Student: How does a small protein grip a site that combines an exposed strand, lysine and arginine side chains, and a greasy, methionine-bearing helix? The target is an acyl dehydratase from Bacillales, and the design is a 76-residue minibinder.

Target sequence: MEIGQTLEPLQKEEITHTQLVRYAGASGDFNPIHTVVPFAEAAGLGGVIAHGMLVMGFVGQAIGQWFEVKNLKKFTTRFKAMTRPGERITIQGRVVDENETCWICEAEAVNESAEVKVKAFFEIKK

Starting binder: SEEGRKRYRVRATQRSLDPDGVTVTVEVERIPLATARQVARNFRRLLEDPARRALLLVLPKGPPTVEVEIIELPPQ

In silico complex, binder last:
């Protein structure tokens, strides 16, 4: 690997309301802003929104495709924007630096309009 | 008001006692204090529960330490 190397993008299927309902069950996070459209509208969100963890988990999935998880030493994610049903998320990544023991990488979860949903940094043992 | 204009970062860090384990940090920033308190509780629950941690592709190696901070940000 070398600094500046891009990683193979992970393309997710369209986010659906059904996916959010299934994720609520799997995660145990039943906040109605993720599953109940009238509730999310009354809360001023304009509709349901994805759990931030779902989208952060897409970044984790991409890292597992790029590298062996046993070599993952540090994984930092930062939520940047809400994701809604109908959006299609791509995870992009690249090697940005290195130290004596690790490659230092960044990743982003972006939609089709290039809006960043999650920004991540991770370190992979050499 | 000044209080209502203040913004915060929530940072939750899970550390493994295993030197080969992973350190995971999750952050949300530029949120009001009431939201930050709610996010902090959710992040603690997230990182302390092995089932929820696994949704981030982070495997536990024994009981982790979990620290959660609410950090006041300067005005933009």
């Amino acid at each position: 690997m070398e600094i500046g190397q891009t990683l193979e993008p992970l393309q997710k299927e369209e986010i659906t309301h059904t996916q959010l309902v299934r994720y609520a069950g799997a995660s145990g996070d039943f906040n109605p802003i993720h599953t109940v459209v009238p509730f999310a509208e009354a809360a001023g969100l304009g509709g349901v929104i994805a759990h931030g963890m779902l989208v952060m988990g897409f970044v984790g999935q991409a890292i597992g495709q790029w590298f062996e998880v046993k070599n993952l030493k540090k994984f930092t994610t930062r939520f940047k924007a809400m994701t809604r049903p109908g959006e299609r998320i791509t995870i992009q990544g690249r090697v940005v630096d290195e130290n004596e023991t690790c490659w230092i990488c960044e990743a982003e979860a972006v939609n089709e309009s290039a809006e960043v949903k999650v920004k991540a940094f991770f370190e992979i043992k050499k | 008001s000044e209080e209502g204009r203040k913004r915060y970062r929530v940072r939750a860090t899970q550390r493994s006692l295993d030197p080969d384990g992973v350190t995971v940090t999750v952050e949300v920033e530029r949120i009001p204090l009431a939201t930050a308190r709610q996010v902090a509780r959710n992040f603690r629950r997230l990182l302390e529960d092995p089932a929820r941690r696994a949704l981030l592709l982070v495997l536990p190696k024994g009981p982790p330490t979990v620290e959660v901070e609410i950090i006041e940000l300067p005005p933009q």

Tutor: It has to satisfy polar groups while covering nonpolar ones. At the start, the binder's second strand pairs with target residues K73 to F79, while its helices and a loop meet the neighbouring helical surface. All structures and binding outcomes here are computed, not measured.

Student: Binder T23 and T25 pair with the backbone of target K73, F75 and T77, and T25 rests against target T76. Is T23→V/T25→Q predicted to bind better, worse or the same?

Tutor: About the same, so the start remains the current lead. Q25 adds a hydrogen bond to target T76, and binder V26 and F43 reach target M53. The backbone pairing survives, and probably matters more than these side chains.

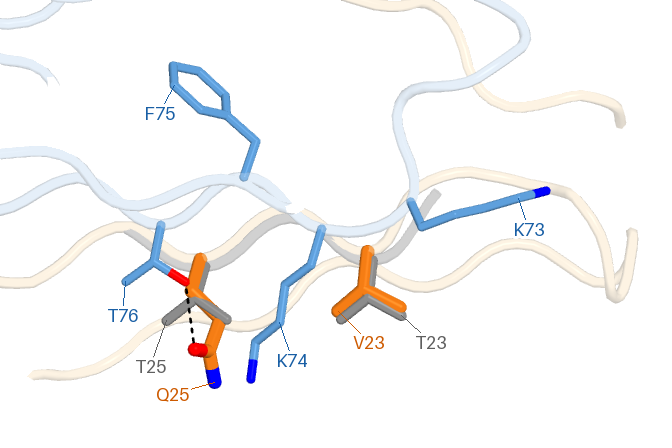
T23→V/T25→Q near target K73, K74, F75 and T76, with old side chains gray, new ones orange and target residues blue. Each close-up shows one of several predicted models, with close polar atoms joined by dashes; the description keeps to bonds found in a majority of the models.

Student: Binder loop residue V22 lies against target L72, K73 and K74. How does V22→Q stack up in predicted binding?

Tutor: Roughly level, so valine stays. Glutamine hydrogen-bonds to the backbone of target V69 and L72 but stops packing against the lysines, perhaps an even trade.

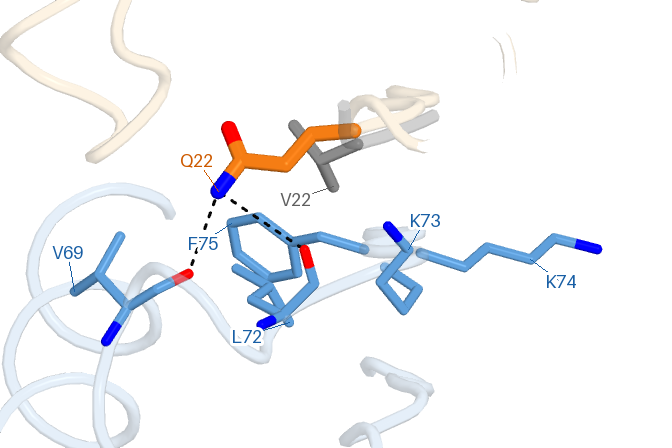
V22→Q beside target V69 and L72 to F75.

Student: Binder P64, in the third strand, has no lasting target contact. What verdict would you give P64→V?

Tutor: Favourable; predicted binding goes up, and this becomes the current lead. V64 has no lasting contact either, but binder F43 gains target M53, and binder R45 bonds to the backbone of target G28. Valine suits strands better than proline, so the benefit may come through the fold.

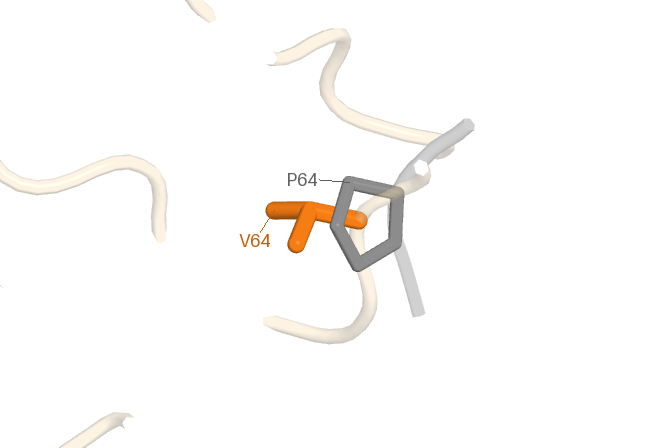
P64→V, with no target residue close enough to draw.

Student: Binder E27 pairs with the backbone of target T77 and F79, and both packs and forms a salt bridge with target R78. Binder loop residue L57 touches target G60 and Q61. Is E27→I/L57→S better, worse or the same?

Tutor: Far better in predicted binding, and both substitutions carry forward. I27 keeps the pairing and packing without the salt bridge, while S57 only grazes target V69. Binder E29 and L56 stop packing on target R78 and M53, respectively. Isoleucine may steady the strand, or serine may relax the loop; neither can take sole credit.

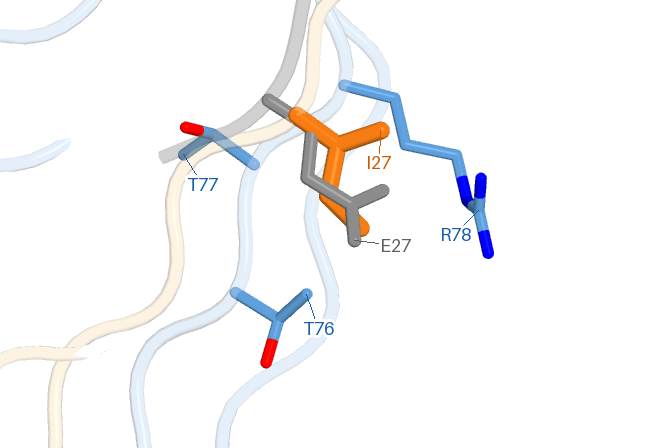
E27→I beside target T76, T77 and R78.

Student: Binder T25 still pairs with target F75 and T77 and leans on T76. How does T25→I compare with the current lead?

Tutor: Roughly level in the prediction, and not kept. Isoleucine makes the same contacts, suggesting that the threonine hydroxyl contributes little.

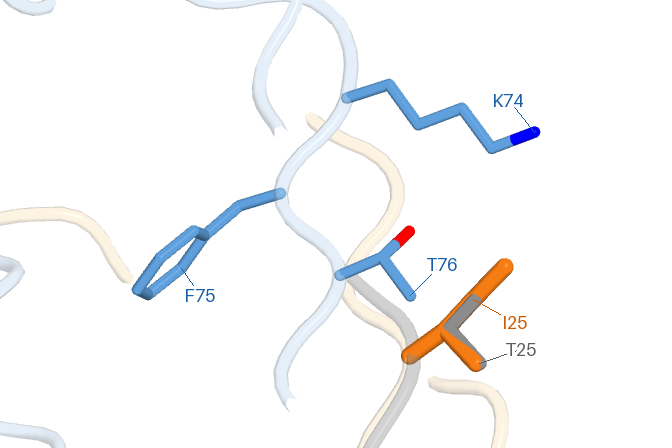
T25→I beside target K74, F75 and T76.

Student: Binder I27 lies along target R78 in the paired strand, and binder loop residue L56 covers target G57. Your verdict on I27→M/L56→K?

Tutor: Strongly unfavourable; predicted binding falls sharply, and both are dropped. M27 keeps the strand contacts, but K56 finds no steady partner. Binder V26 and F43 lose target F79, and binder R52 loses its bond to target S27. A charge at a nonpolar patch is a plausible cause, though this pair cannot separate the two effects.

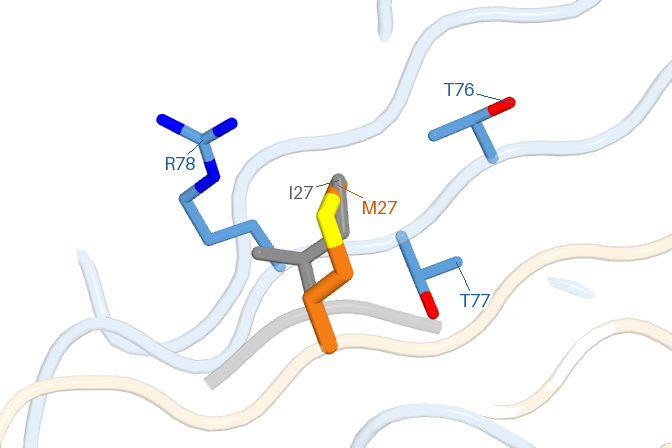
I27→M beside target T76, T77 and R78.

Student: Binder L46, in the first helix, presses on target M53. Is L46→I expected to bind better, worse or the same?

Tutor: About the same, so the lead is unchanged. I46 still meets M53, and binder V58 picks up target V69. An equally sized hydrocarbon apparently serves equally well.

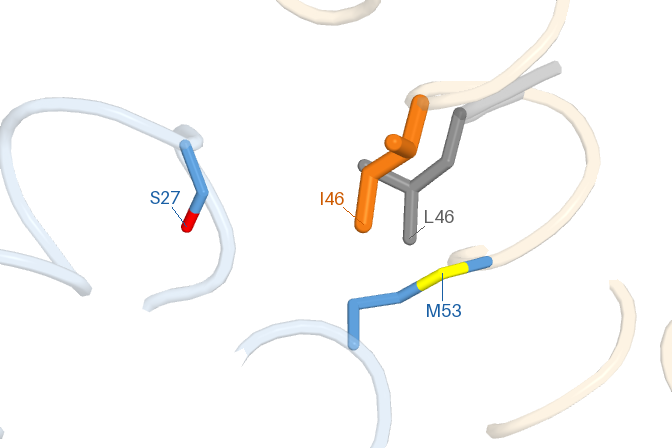
L46→I beside target S27 and M53.

Student: Binder L47 also touches target M53, while binder L55, in the second helix, sits on target A26 and S27. Where does L47→F/L55→K stand?

Tutor: Roughly level in modelled binding, and not adopted. F47 and K55 merely brush target M53 and A26, respectively, and binder F43 loses target F79. The thinner contacts don't explain why it holds level.

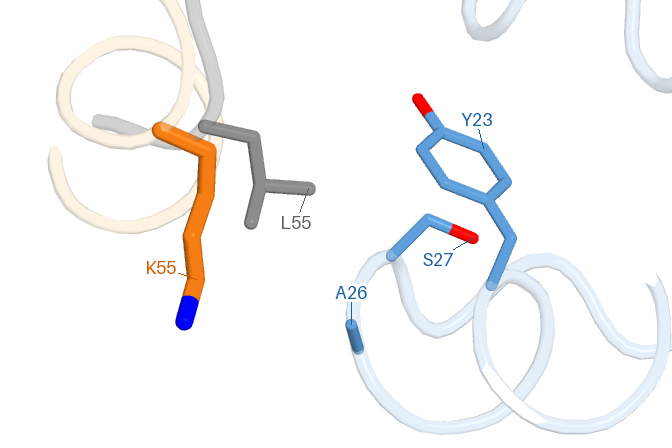
L55→K beside target Y23, A26 and S27.

Student: Binder strand residue V26 nestles among target M53, M56 and F79. What is the verdict on V26→I?

Tutor: Neutral; predicted binding is flat, and valine stays. Isoleucine meets the same partners, so its extra carbon seems to fit without adding much.

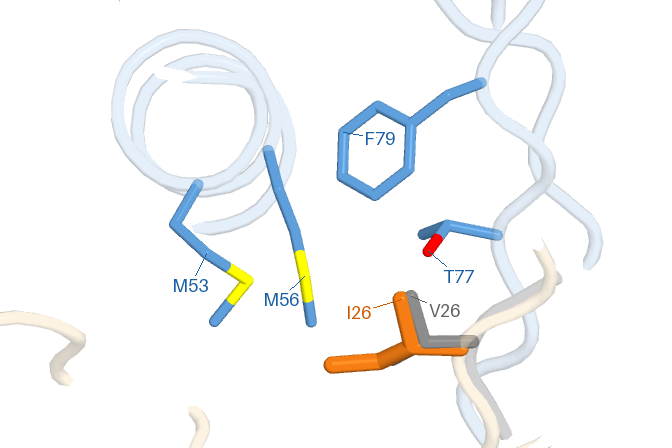
V26→I among target M53, M56, T77 and F79.

Student: In the binder's second helix, R52 hydrogen-bonds to the backbone of target S27, and L55 covers target A26 and S27. Is R52→K/L55→A better, worse or the same?

Tutor: Worse in predicted binding, so neither is kept. K52 rests on target S27 and G28 without the hydrogen bond, and A55 has no stable contact. Target M53 gains binder L56 but loses binder L46. The missing bond, the smaller side chain at 55, or both may be responsible.

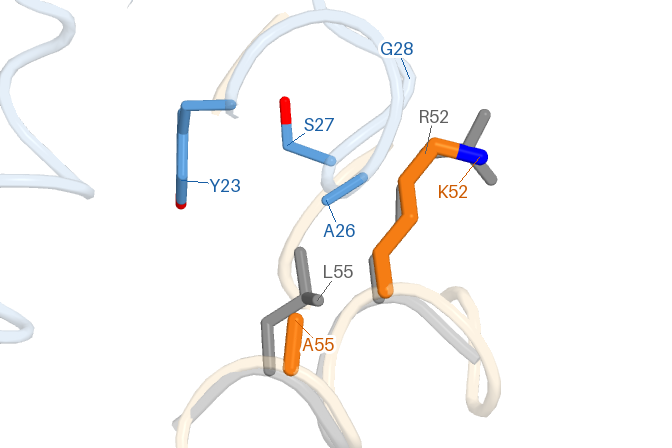
R52→K/L55→A beside target Y23, A26, S27 and G28.

Student: With binder L46 against target M53, how does L46→F stack up?

Tutor: Ahead in predicted binding, and it becomes the current lead. The partner is still M53. Since isoleucine makes no difference here, the broader aromatic ring probably fits the methionine's polarizable sulfur and carbons better.

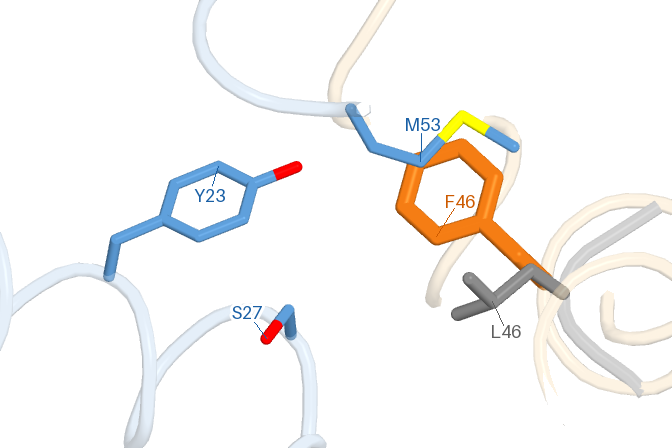
L46→F beside target Y23, S27 and M53.

Student: Binder S57 only skims target V69. How would you judge S57→P?

Tutor: Neutral; computed binding hardly moves, and serine stays. Proline makes the same faint contact, suggesting that the serine hydroxyl is not needed.

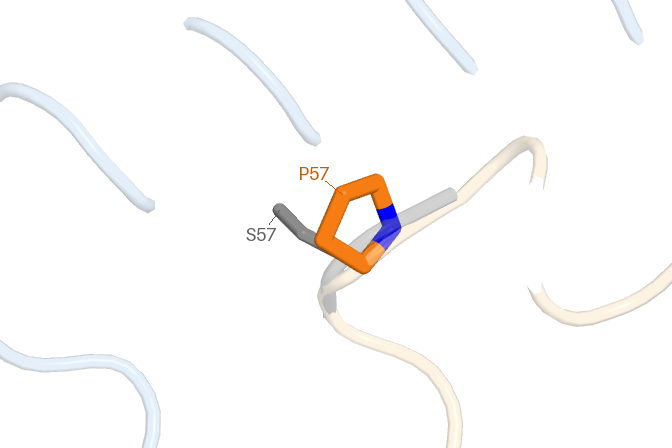
S57→P, with no target residue near enough to show.

Student: Binder T23 pairs with target K73 and F75. Does T23→S improve, weaken or preserve predicted binding?

Tutor: It roughly preserves it, and the lead stands. Serine keeps the same backbone bonds, as valine does, which probably explains the tolerance.

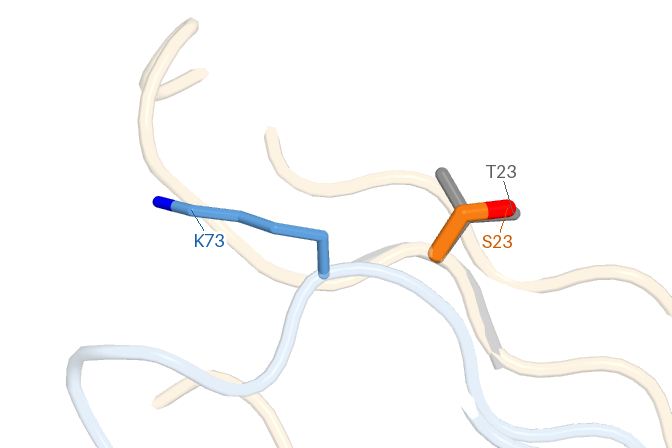
T23→S beside target K73.

Student: Binder loop residue D20 has a backbone hydrogen bond to target K73. How does D20→Q compare?

Tutor: Roughly level by prediction, so aspartate remains. Glutamine retains the bond, and the negative charge appears dispensable.

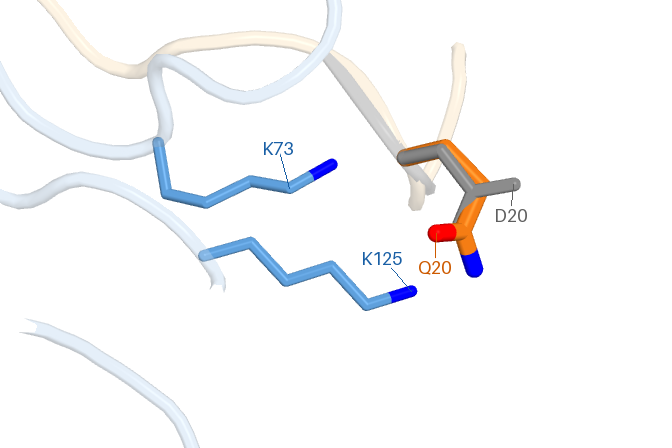
D20→Q near target K73 and K125.

Student: Binder V26 still contacts target M53, M56 and F79. What verdict does V26→M get?

Tutor: Neutral; predicted binding is unchanged, and it is not kept. Methionine reaches the same residues, so this spot seems to accept several nonpolar shapes.

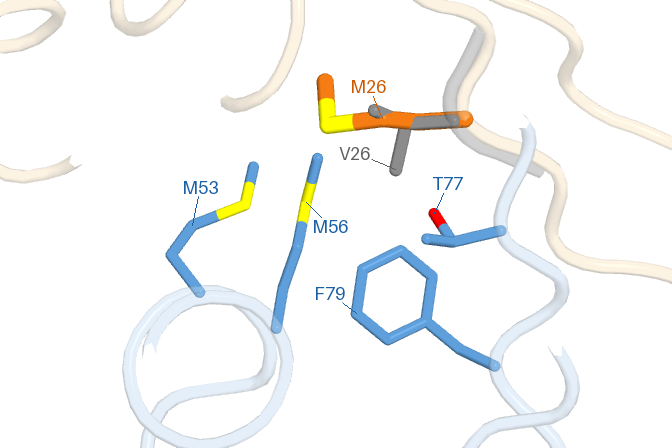
V26→M among target M53, M56, T77 and F79.

Student: Binder L56 now lies over target M56 and G57. Is L56→K alone better, worse or the same?

Tutor: Far worse in modelled binding, so it is rejected. Lysine holds no steady contact, binder F43 loses target F79, and binder L55 shifts from target Y23 and A26 to M56, while binder A54 meets target Y23. Burying a charge here is probably too costly. This substitution could also account for the drop with I27→M/L56→K, though M27 alone is untested.

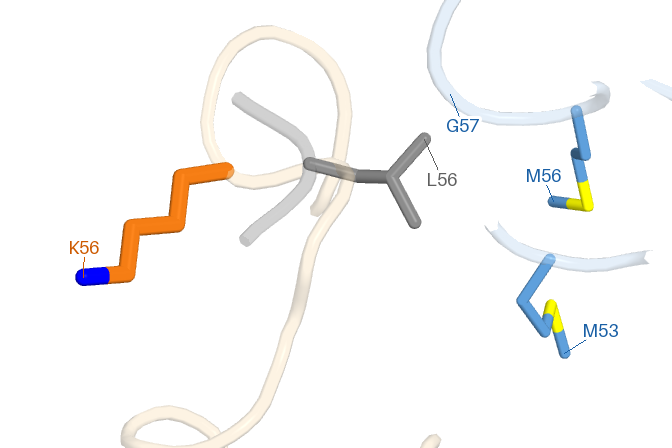
L56→K beside target M53, M56 and G57.

Student: Starting from that same leucine on target M56 and G57, how does L56→I stack up?

Tutor: Ahead in predicted binding, making it the current lead. Isoleucine keeps both partners, and binder R45 gains a bond to the backbone of target G28. Unlike lysine it stays nonpolar, and its branching may fit the surface over the glycine better than leucine's.

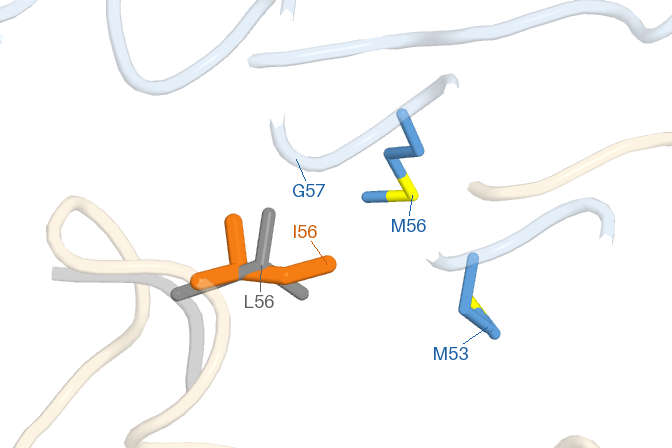
L56→I beside target M53, M56 and G57.

Student: Binder strand residue E29 forms a salt bridge with target R78. Your verdict on E29→D?

Tutor: Neutral; expected binding is flat, and glutamate stays. The shorter acid still makes the bridge, so length seems unimportant.

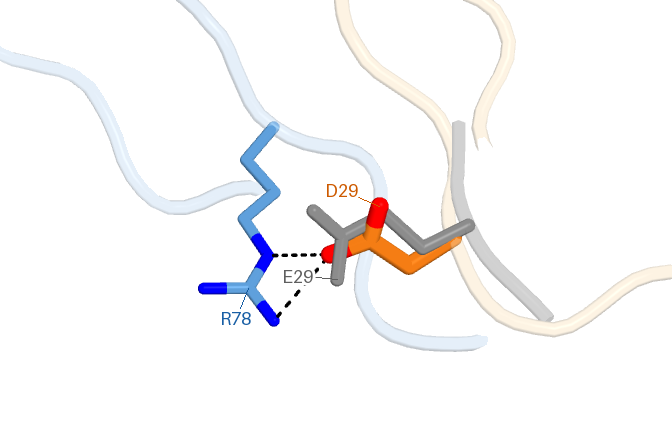
E29→D beside target R78.

Student: Binder T25 sits in the paired strand against target T76, and binder N42, in the first helix, just grazes target D29. Is T25→S/N42→A better, worse or the same?

Tutor: About the same in the prediction, and not adopted. Both positions keep their contacts. Binder R45 loses its bond to target G28, which cautions against crediting that bond for the earlier gains.

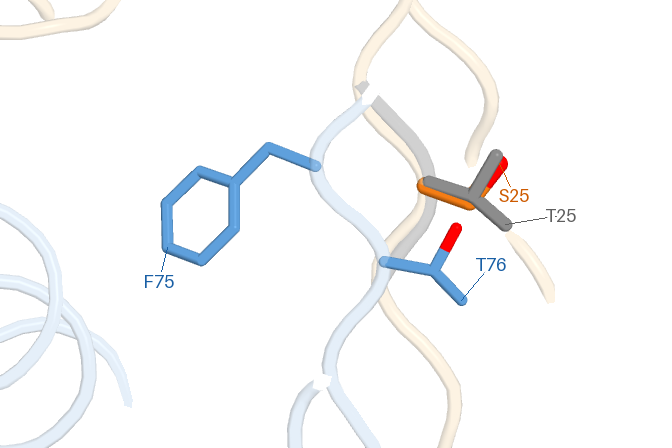
T25→S beside target F75 and T76.

Student: Which design comes out best overall?

Tutor: The one carrying E27→I/L46→F/L56→I/L57→S/P64→V. It is predicted to bind far better than the start, with a confidently modelled interface.

Its sequence: SEEGRKRYRVRATQRSLDPDGVTVTVIVERIPLATARQVARNFRRFLEDPARRALISVLPKGPVTVEVEIIELPPQ

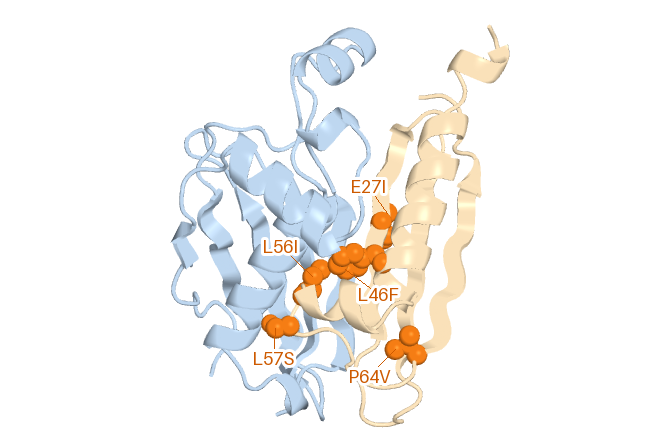
The whole final complex, with the target pale blue, the binder pale orange and side chains that differ from the start as orange spheres.

Student: So what does this target want from a binder?

Tutor: The predictions favour a strand whose positions 23, 25 and 27 pair with the backbone of target K73 to F79. Side chains at 23 and 25 can vary. Isoleucine at 27 with serine at 57 brings a large joint gain despite a lost salt bridge, while either acid at 29 reaches target R78. Away from the interface, valine is preferred to proline at binder position 64.

They also favour nonpolar cover for target M53, M56, G57 and F79. On the binder, that means valine, isoleucine or methionine at 26, phenylalanine at 46 alongside F43, and isoleucine at 56. Binder R52 and L55 hold the edge around target S27, and replacing them together with lysine and alanine weakens predicted binding. Extra hydrogen bonds from glutamine at 22 or 25 bring no evident benefit. Above all, the predictions argue against lysine at binder position 56, where a branched hydrocarbon does best.